Q: What is the target, and where does the binder sit?

A: It is a DUF3343 domain-containing protein from Eubacteriales bacteria. A nanobody sits against two helical stretches and an adjoining loop. All structures and binding outcomes here are computational estimates, and none has been measured.

Q: These are the sequences, each numbered consecutively rather than by an antibody scheme.

Target: MDYYLAIYSSVTLATRVQRQLGYEGENVGMLHTPRSISKGGCSYALRFKKNKLPIVKKVSEQLGIKIKGIYKEIGNDCYKAYEQV

Starting nanobody: QVKLEESGGGSVQTGGSLRLTCAASGRSSSSLAMGWFRQAPGKEREFVSGISAYGSRTGYADSVKGRFTISRDNAKNTVDLQMNSLKPEDTAIYYCAAIRDFRKLRNPEAYEYWGQGTQVTVSS

Backbone model:
């Protein structure tokens, strides 16, 4: 089960993308950007399965909202690491 | 504010094909999911097919699965319904309609905007 994070610069932007994905019928998670990949400040990530990456990108692009980075989630619930993709 | 205009209706024989187009205009029309409904005389308006705003999901009524294909082109603000293997029971007025939330695709009462309809007649 492969999960990905798409990083946004604010909760407002992440929420807008998440809401539009919901209208599209795509349910995705949201969390604070993990400290291991944070570049400072308060940023937020959407968390979703690999097969949703194309629609996450498309919705972000069509809303004019920049994705700051995309990371693959590695490990399990007890230990998680992230690999930039 | 959103206007919908259907085209492509007409008469064909059983087994024939038609392609309906719904042209959308107005602010934010490209961010709406789109559905096709049909109504034959004396019957309730029924769901035919629908597509999410960005095209990631589609839905079909059981009676048309495998025969009809919905697609959209957001650059042109159009939604097409390709209807193949047409039968006399497909005869109806076909309406395109727009809704914000694809999850309510099959509920005609949830739709905010409706076209005027285009007649499709399938003869035996």
């Amino acid at each position: 089960m492969d999960y990905y994070l798409a990083i946004y610069s604010s909760v407002t932007l992440a929420t807008r993308v998440q809401r539009q994905l919901g209208y599209e019928g795509e349910n995705v998670g949201m969390l604070h950007t993990p400290r291991s990949i944070s570049k400072g400040g308060c940023s937020y990530a959407l968390r979703f399965k690999k097969n949703k990456l194309p629609i996450v990108k498309k919705v972000s692009e069509q809303l004019g909202i920049k994705i700051k980075g995309i990371y693959k989630e590695i490990g399990n619930d007890c230990y998680k690491a992230y690999e930039q993709v | 504010q959103v206007k919908l205009e259907e085209s492509g209706g007409g008469s064909v024989q059983t087994g024939g094909s038609l392609r309906l187009t719904c042209a959308a205009s107005g602010r934010s029309s490209s961010s709406l999911a789109m559905g096709w409904f049909r109504q034959a005389p004396g019957k309730e308006r029924e769901f035919v097919s629908g597509i999410s705003a960005y095209g990631s999901r589609t839905g079909y009524a059981d009676s048309v699965k495998g025969r009809f294909t919905i697609s959209r082109d957001n650059a042109k603000n159009t939604v097409d319904l390709q209807m193949n293997s047409l039968k006399p029971e497909d005869t109806a007025i076909y309406y395109c309609a727009a809704i914000r939330d694809f999850r309510k695709l099959r509920n005609p009462e949830a739709y905010e905007y409706w076209g005027q309809g285009t007649q499709v007649t399938v003869s035996s």

The first mutant combines the binder mutations Y54F and R103V. What happens?

A: In CDR2, Tyr54 lies against the target's Gln20, Glu24, Ile55, Lys58, Val59 and Gln62. In CDR3, Arg103 hydrogen-bonds to the target's Gly22 backbone and touches Gly25. The mutant is predicted to bind worse than its parent, the best design so far, and has no reliable pose. Valine's side chain cannot supply that bond, though either mutation could be responsible.

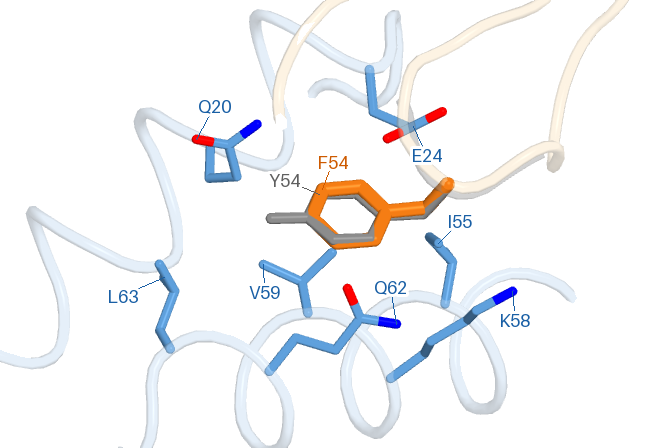
Y54F near target Gln20, Glu24 and Lys58, with the old side chain gray, the new one orange and target residues blue. Each close-up shows one of several predicted models, with close polar atoms joined by dashes; the discussion ignores those that don't recur across predictions.

Q: What about G55I with R100F?

A: The binder's Gly55 backbone bonds to target Glu24, and Arg100 rests on target Tyr23. The pair is expected to reduce affinity. Its placement is uncertain, but branched isoleucine may not suit a turn built around glycine.

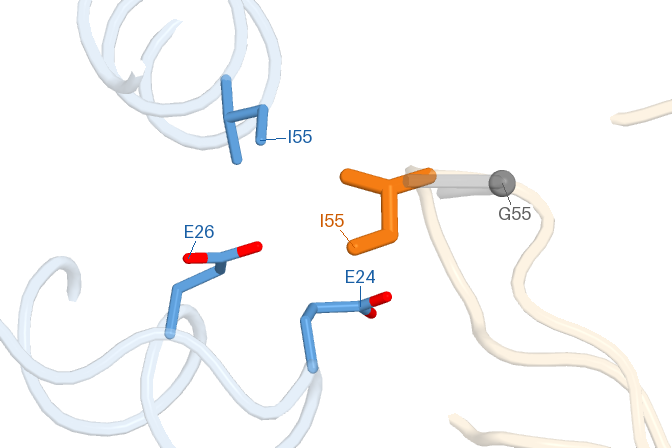
G55I with target Glu24, Glu26 and Ile55.

Q: And R57E with F102Y?

A: Arg57 forms a salt bridge with target Glu26 and bonds to the Gly25 backbone, while Phe102 pairs backbone to backbone with target Tyr23. Predicted binding is far worse. No dependable pose emerges, though reversing the charge beside Glu26 plausibly turns attraction into repulsion.

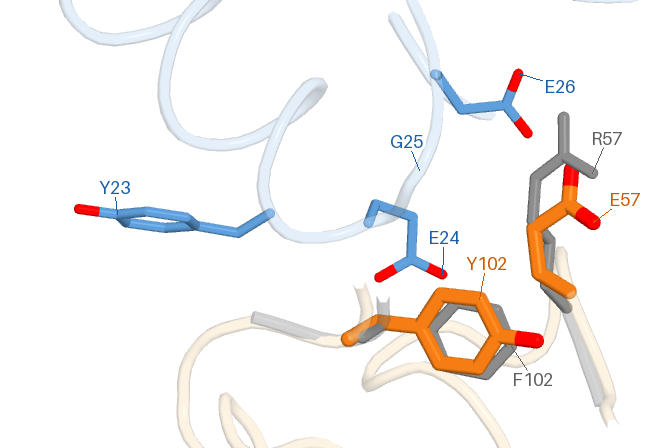
R57E and F102Y with target Tyr23, Glu24, Gly25 and Glu26.

Q: How do A53K, R57K, D101W and F102N fare together?

A: Ala53 bonds through its backbone to target Glu24, Arg57 holds Glu26, and Asp101 and Phe102 meet Tyr23. The set is predicted to be very harmful. Lysine at 53 and tryptophan at 101 add bulk that could crowd the site, but without a credible pose the cause stays open.

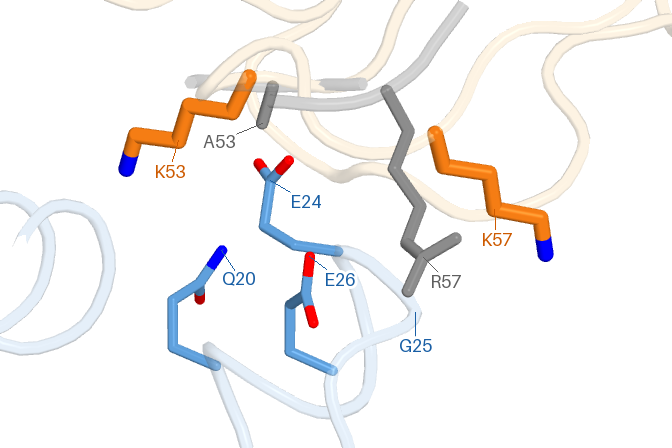
R57K and A53K with target Gln20, Glu24, Gly25 and Glu26.

Q: What follows from Y54H and S56D?

A: Tyr54 spans both target helices, and Ser56 hydrogen-bonds to target Glu24 and Glu26. A large drop in affinity is expected, and the model finds no clear placement. Aspartate probably sits badly between acidic residues, where serine can donate a hydrogen bond.

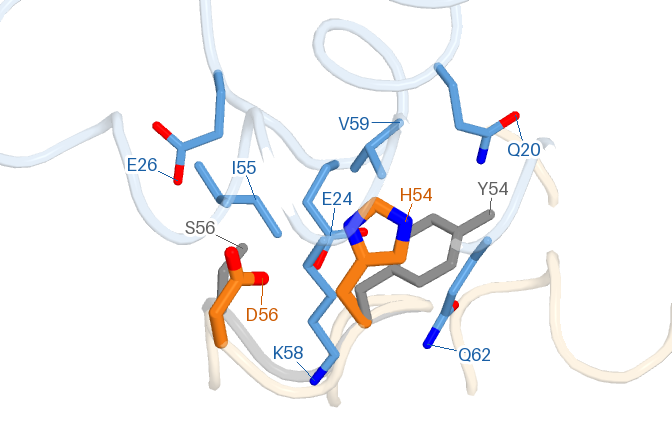
Y54H and S56D laid onto the parent's pose, near target Glu24, Glu26 and Lys58.

Q: What do S30G and S31L do?

A: In CDR1, Ser30 has no lasting target contact and Ser31 only grazes target Gln20. This mutant is predicted to bind better and becomes the parent. Leu31 still just brushes Gln20, and Phe102 now leans on target Glu24. These small shifts don't clearly explain the gain or show which mutation matters.

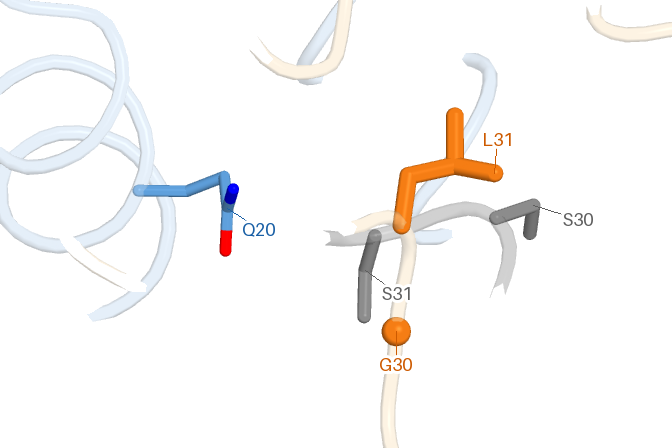
S31L and S30G with target Gln20.

Q: Next are S52P, A53P, Y54W and R57G.

A: Ser52, Ala53 and Tyr54 all hydrogen-bond to target Glu24, and Arg57 pairs with Glu26. The combination is expected to reduce affinity sharply, leaving no trustworthy pose. Proline lacks a backbone NH to donate and glycine cannot form a salt bridge, so several losses may add up.

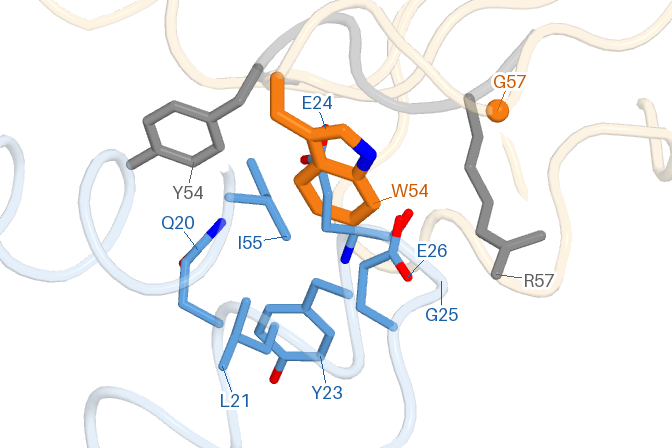
Y54W and R57G laid onto the parent's pose, near target Gln20, Glu24 and Glu26.

Q: What about S52R, A53S, G55L and R103N?

A: Ser52, Ala53 and Gly55 bond to target Glu24, and Arg103 to the Gly22 backbone. The mutant is predicted to bind much worse. Its contacts cannot be assigned, but arginine and leucine may be too large for the snug loop around Glu24, despite arginine's complementary charge.

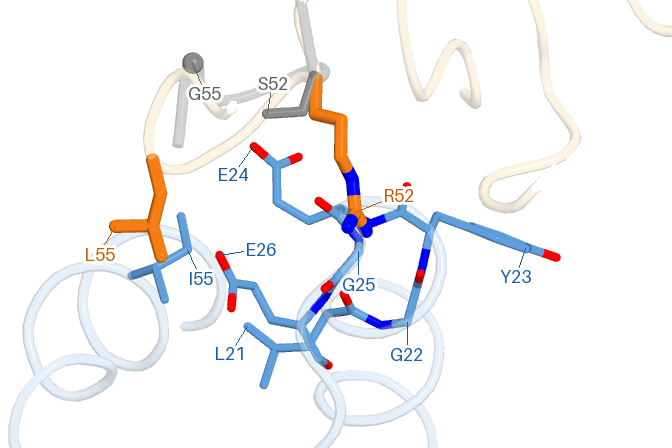
G55L and S52R laid onto the parent's pose, near target Tyr23, Glu24 and Glu26.

Q: And S52T, Y54D, R57K and F102Y?

A: Ser52, Tyr54 and Phe102 all touch target Glu24, with Arg57 on neighboring Gly25 and Glu26. Together the mutations are predicted to be strongly harmful, and no pose is convincing. Aspartate near Glu24 is one suspect among several.

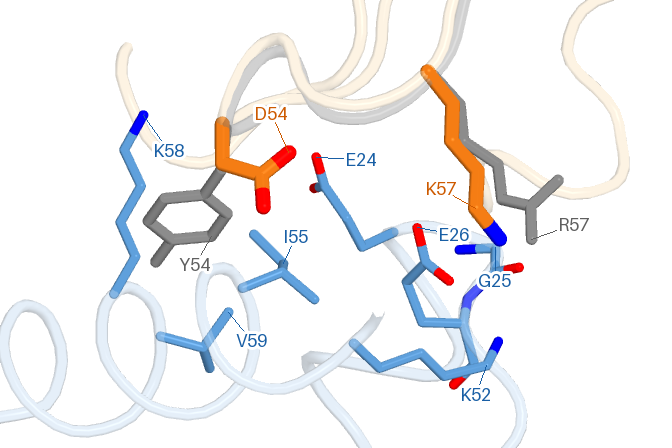
Y54D and R57K laid onto the parent's pose, near target Glu24, Glu26 and Lys58.

Q: How does Y54S with R57P turn out?

A: Tyr54 covers the target's helical patch, and Arg57 lies along its Gly25 and Glu26. Expected affinity falls steeply. The pose is unresolved, but proline removes the positive charge and constrains the backbone, so the loss need not come from shrinking position 54.

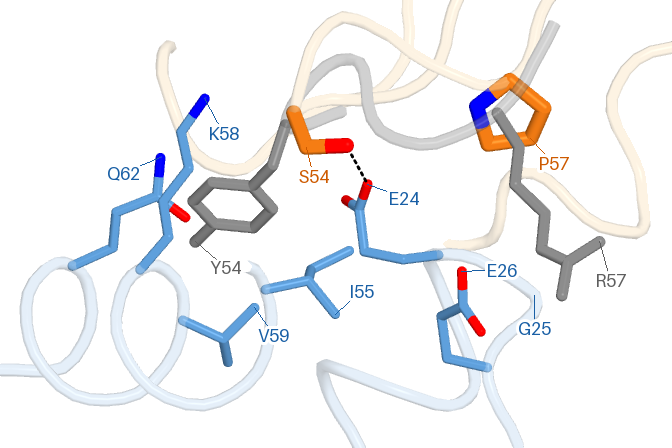
Y54S and R57P with target Glu24, Glu26, Ile55 and Lys58.

Q: What about S52T with R57I?

A: Ser52 bonds to target Glu24, and Arg57 bridges to Glu26. Far worse binding is predicted, with no settled pose. Isoleucine cannot pair with an acid, and threonine's extra methyl may also crowd Glu24.

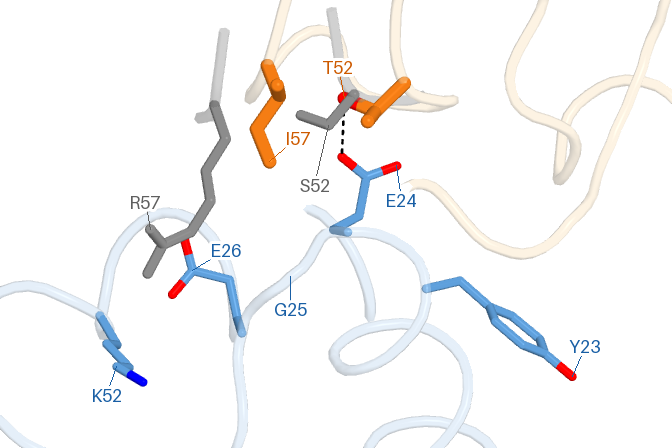
R57I and S52T with target Glu24, Gly25 and Glu26.

Q: What does Y54E do alone?

A: Tyr54 touches target Glu24 as well as Ile55, Lys58 and Val59. The mutation is expected to reduce affinity greatly. No firm pose shows why, but a negative charge beside Glu24 and hydrophobic residues likely costs more than Lys58 can repay.

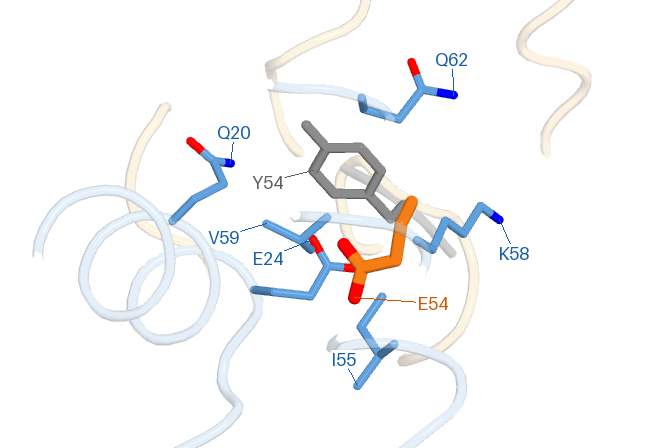
Y54E laid onto the parent's pose, near target Glu24, Ile55, Lys58 and Val59.

Q: And G55D?

A: Gly55 offers a backbone hydrogen bond to target Glu24. Replacing it is predicted to be harmful. Asp55 loses that bond and merely skims target Ile55. Ser52 also lets go of Glu24, as does the Ser56 backbone, although Arg57 gains a bond to Glu24's backbone. Added charge or reduced flexibility probably disturbs the loop.

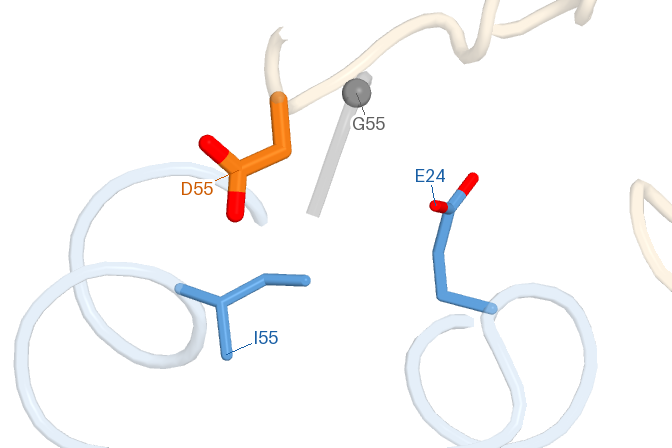
G55D with target Glu24 and Ile55.

Q: What happens with Y54A?

A: Tyr54 packs broadly from target Gln20 to Gln62, with its backbone bonded to Glu24. The mutant is predicted to bind far better and becomes the parent. Ala54 touches target Glu24 and Lys58 and bonds to both through its backbone. Leu31 now settles against target Gln20 and Gln62, with a backbone bond to Gln20, while the Gly55 and Ser56 backbones release Glu24. Removing the ring seems to let CDR1 move closer, so broad contact does not make a residue the best fit.

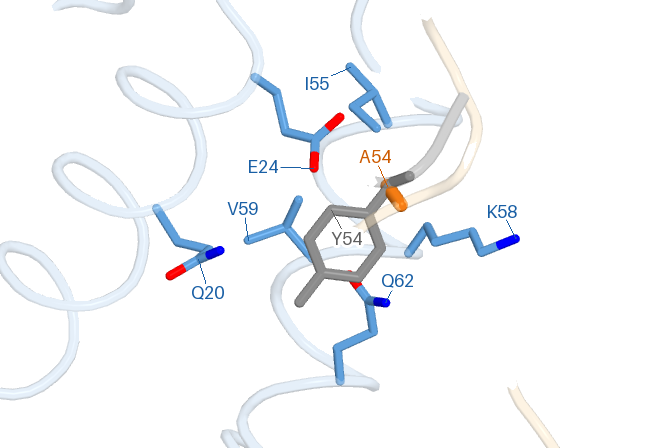
Y54A with target Gln20, Glu24, Lys58 and Gln62.

Q: What about R100K, K104R, L105A and P108E in CDR3?

A: Arg100 rests on target Tyr23, and the others make no persistent contact. The set is expected to enhance affinity and is carried forward. Lys100 still rests on Tyr23, and the rest stay off the target. The contacts don't explain the gain, and no single mutation can be credited.

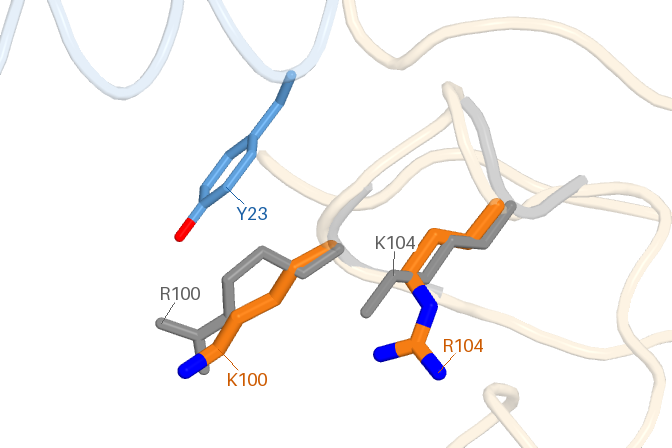
R100K and K104R with target Tyr23.

Q: And D101E with F102W?

A: Asp101 lies against target Tyr23, and Phe102 bonds to its backbone. This mutant is predicted to bind worse. Both contacts survive and Ser56 regains its backbone bond to Glu24, but Arg103 loses target Gly22 and Gly25. The larger side chains may displace that part of CDR3.

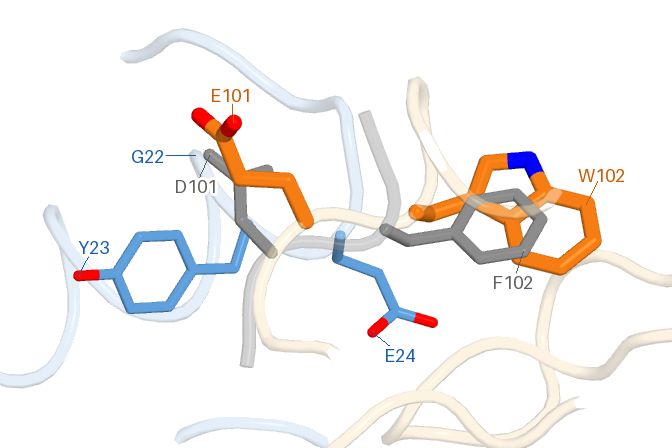
D101E and F102W with target Gly22, Tyr23 and Glu24.

Q: What does S52D do?

A: Ser52 hydrogen-bonds to target Glu24. The swap is predicted to be severely harmful, and the binder has no assured placement. Trading a hydroxyl donor for a carboxylate probably sets like charges against each other.

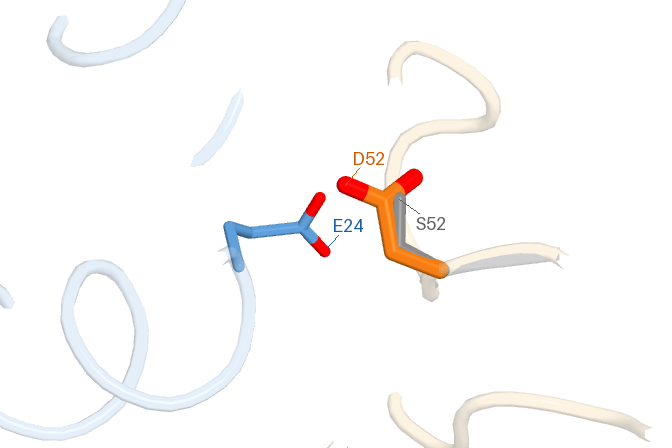
S52D laid onto the parent's pose, near target Glu24.

Q: How about F102S?

A: Phe102 meets target Tyr23 backbone to backbone. Affinity is expected to decline. Ser102 keeps that bond and adds another to the Tyr23 backbone, yet Arg57 loses its bond to target Gly25 and its salt bridge to Glu26. The phenyl ring may help position the binder's loops.

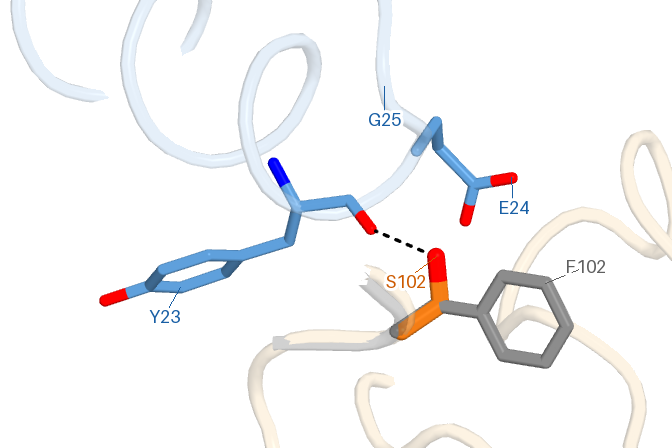
F102S with target Tyr23, Glu24 and Gly25.

Q: And R57K alone?

A: Arg57 bonds to the target's Glu24 and Gly25 backbones and pairs with Glu26. The mutation is predicted to be harmless but no improvement, so the parent stays. Lys57 loses the Gly25 bond and keeps the others, suggesting that positive charge matters most here.

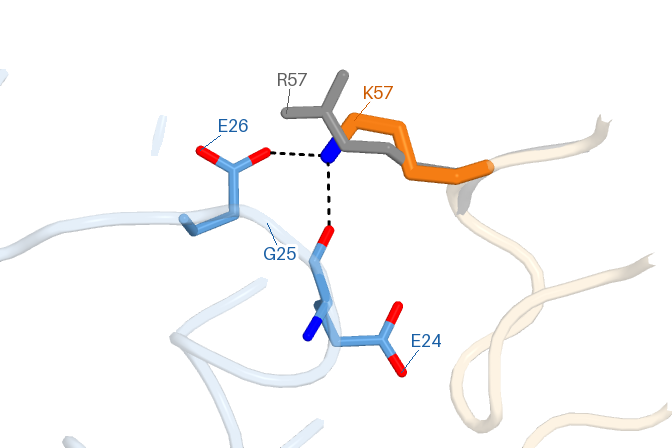
R57K with target Glu24, Gly25 and Glu26.

Q: Which design is best overall?

A: The one carrying S30G, S31L, Y54A, R100K, K104R, L105A and P108E. It is predicted to bind far better than the start, with a confidently modelled interface.

Final nanobody: QVKLEESGGGSVQTGGSLRLTCAASGRSSGLLAMGWFRQAPGKEREFVSGISAAGSRTGYADSVKGRFTISRDNAKNTVDLQMNSLKPEDTAIYYCAAIKDFRRARNEEAYEYWGQGTQVTVSS

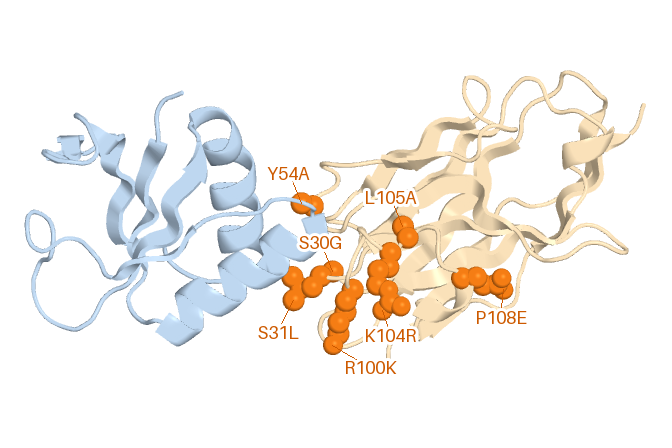
The final complex, with the target pale blue, the binder pale orange and side chains that differ from the start as orange spheres.

Q: What does this target want from a binder?

A: The predictions favor a compact CDR2 offering hydrogen bonds to target Glu24, through Ser52, Ser56 and the backbones of Ala53 and Ala54. They favor alanine over tyrosine at binder position 54, apparently letting Leu31 reach target Gln20, Gln62 and Leu63. Gly55 is best kept, and position 57 suits arginine or lysine opposite target Glu26.

In CDR3, the favored arrangement has Lys100 and Asp101 against target Tyr23, phenylalanine at 102, and Arg103 reaching target Gly22. The predictions disfavor acids at binder positions 52, 54 and 55. On weaker evidence from combined mutations, they also argue against acids at 56 and 57, prolines in CDR2 and extra bulk at 101 and 102.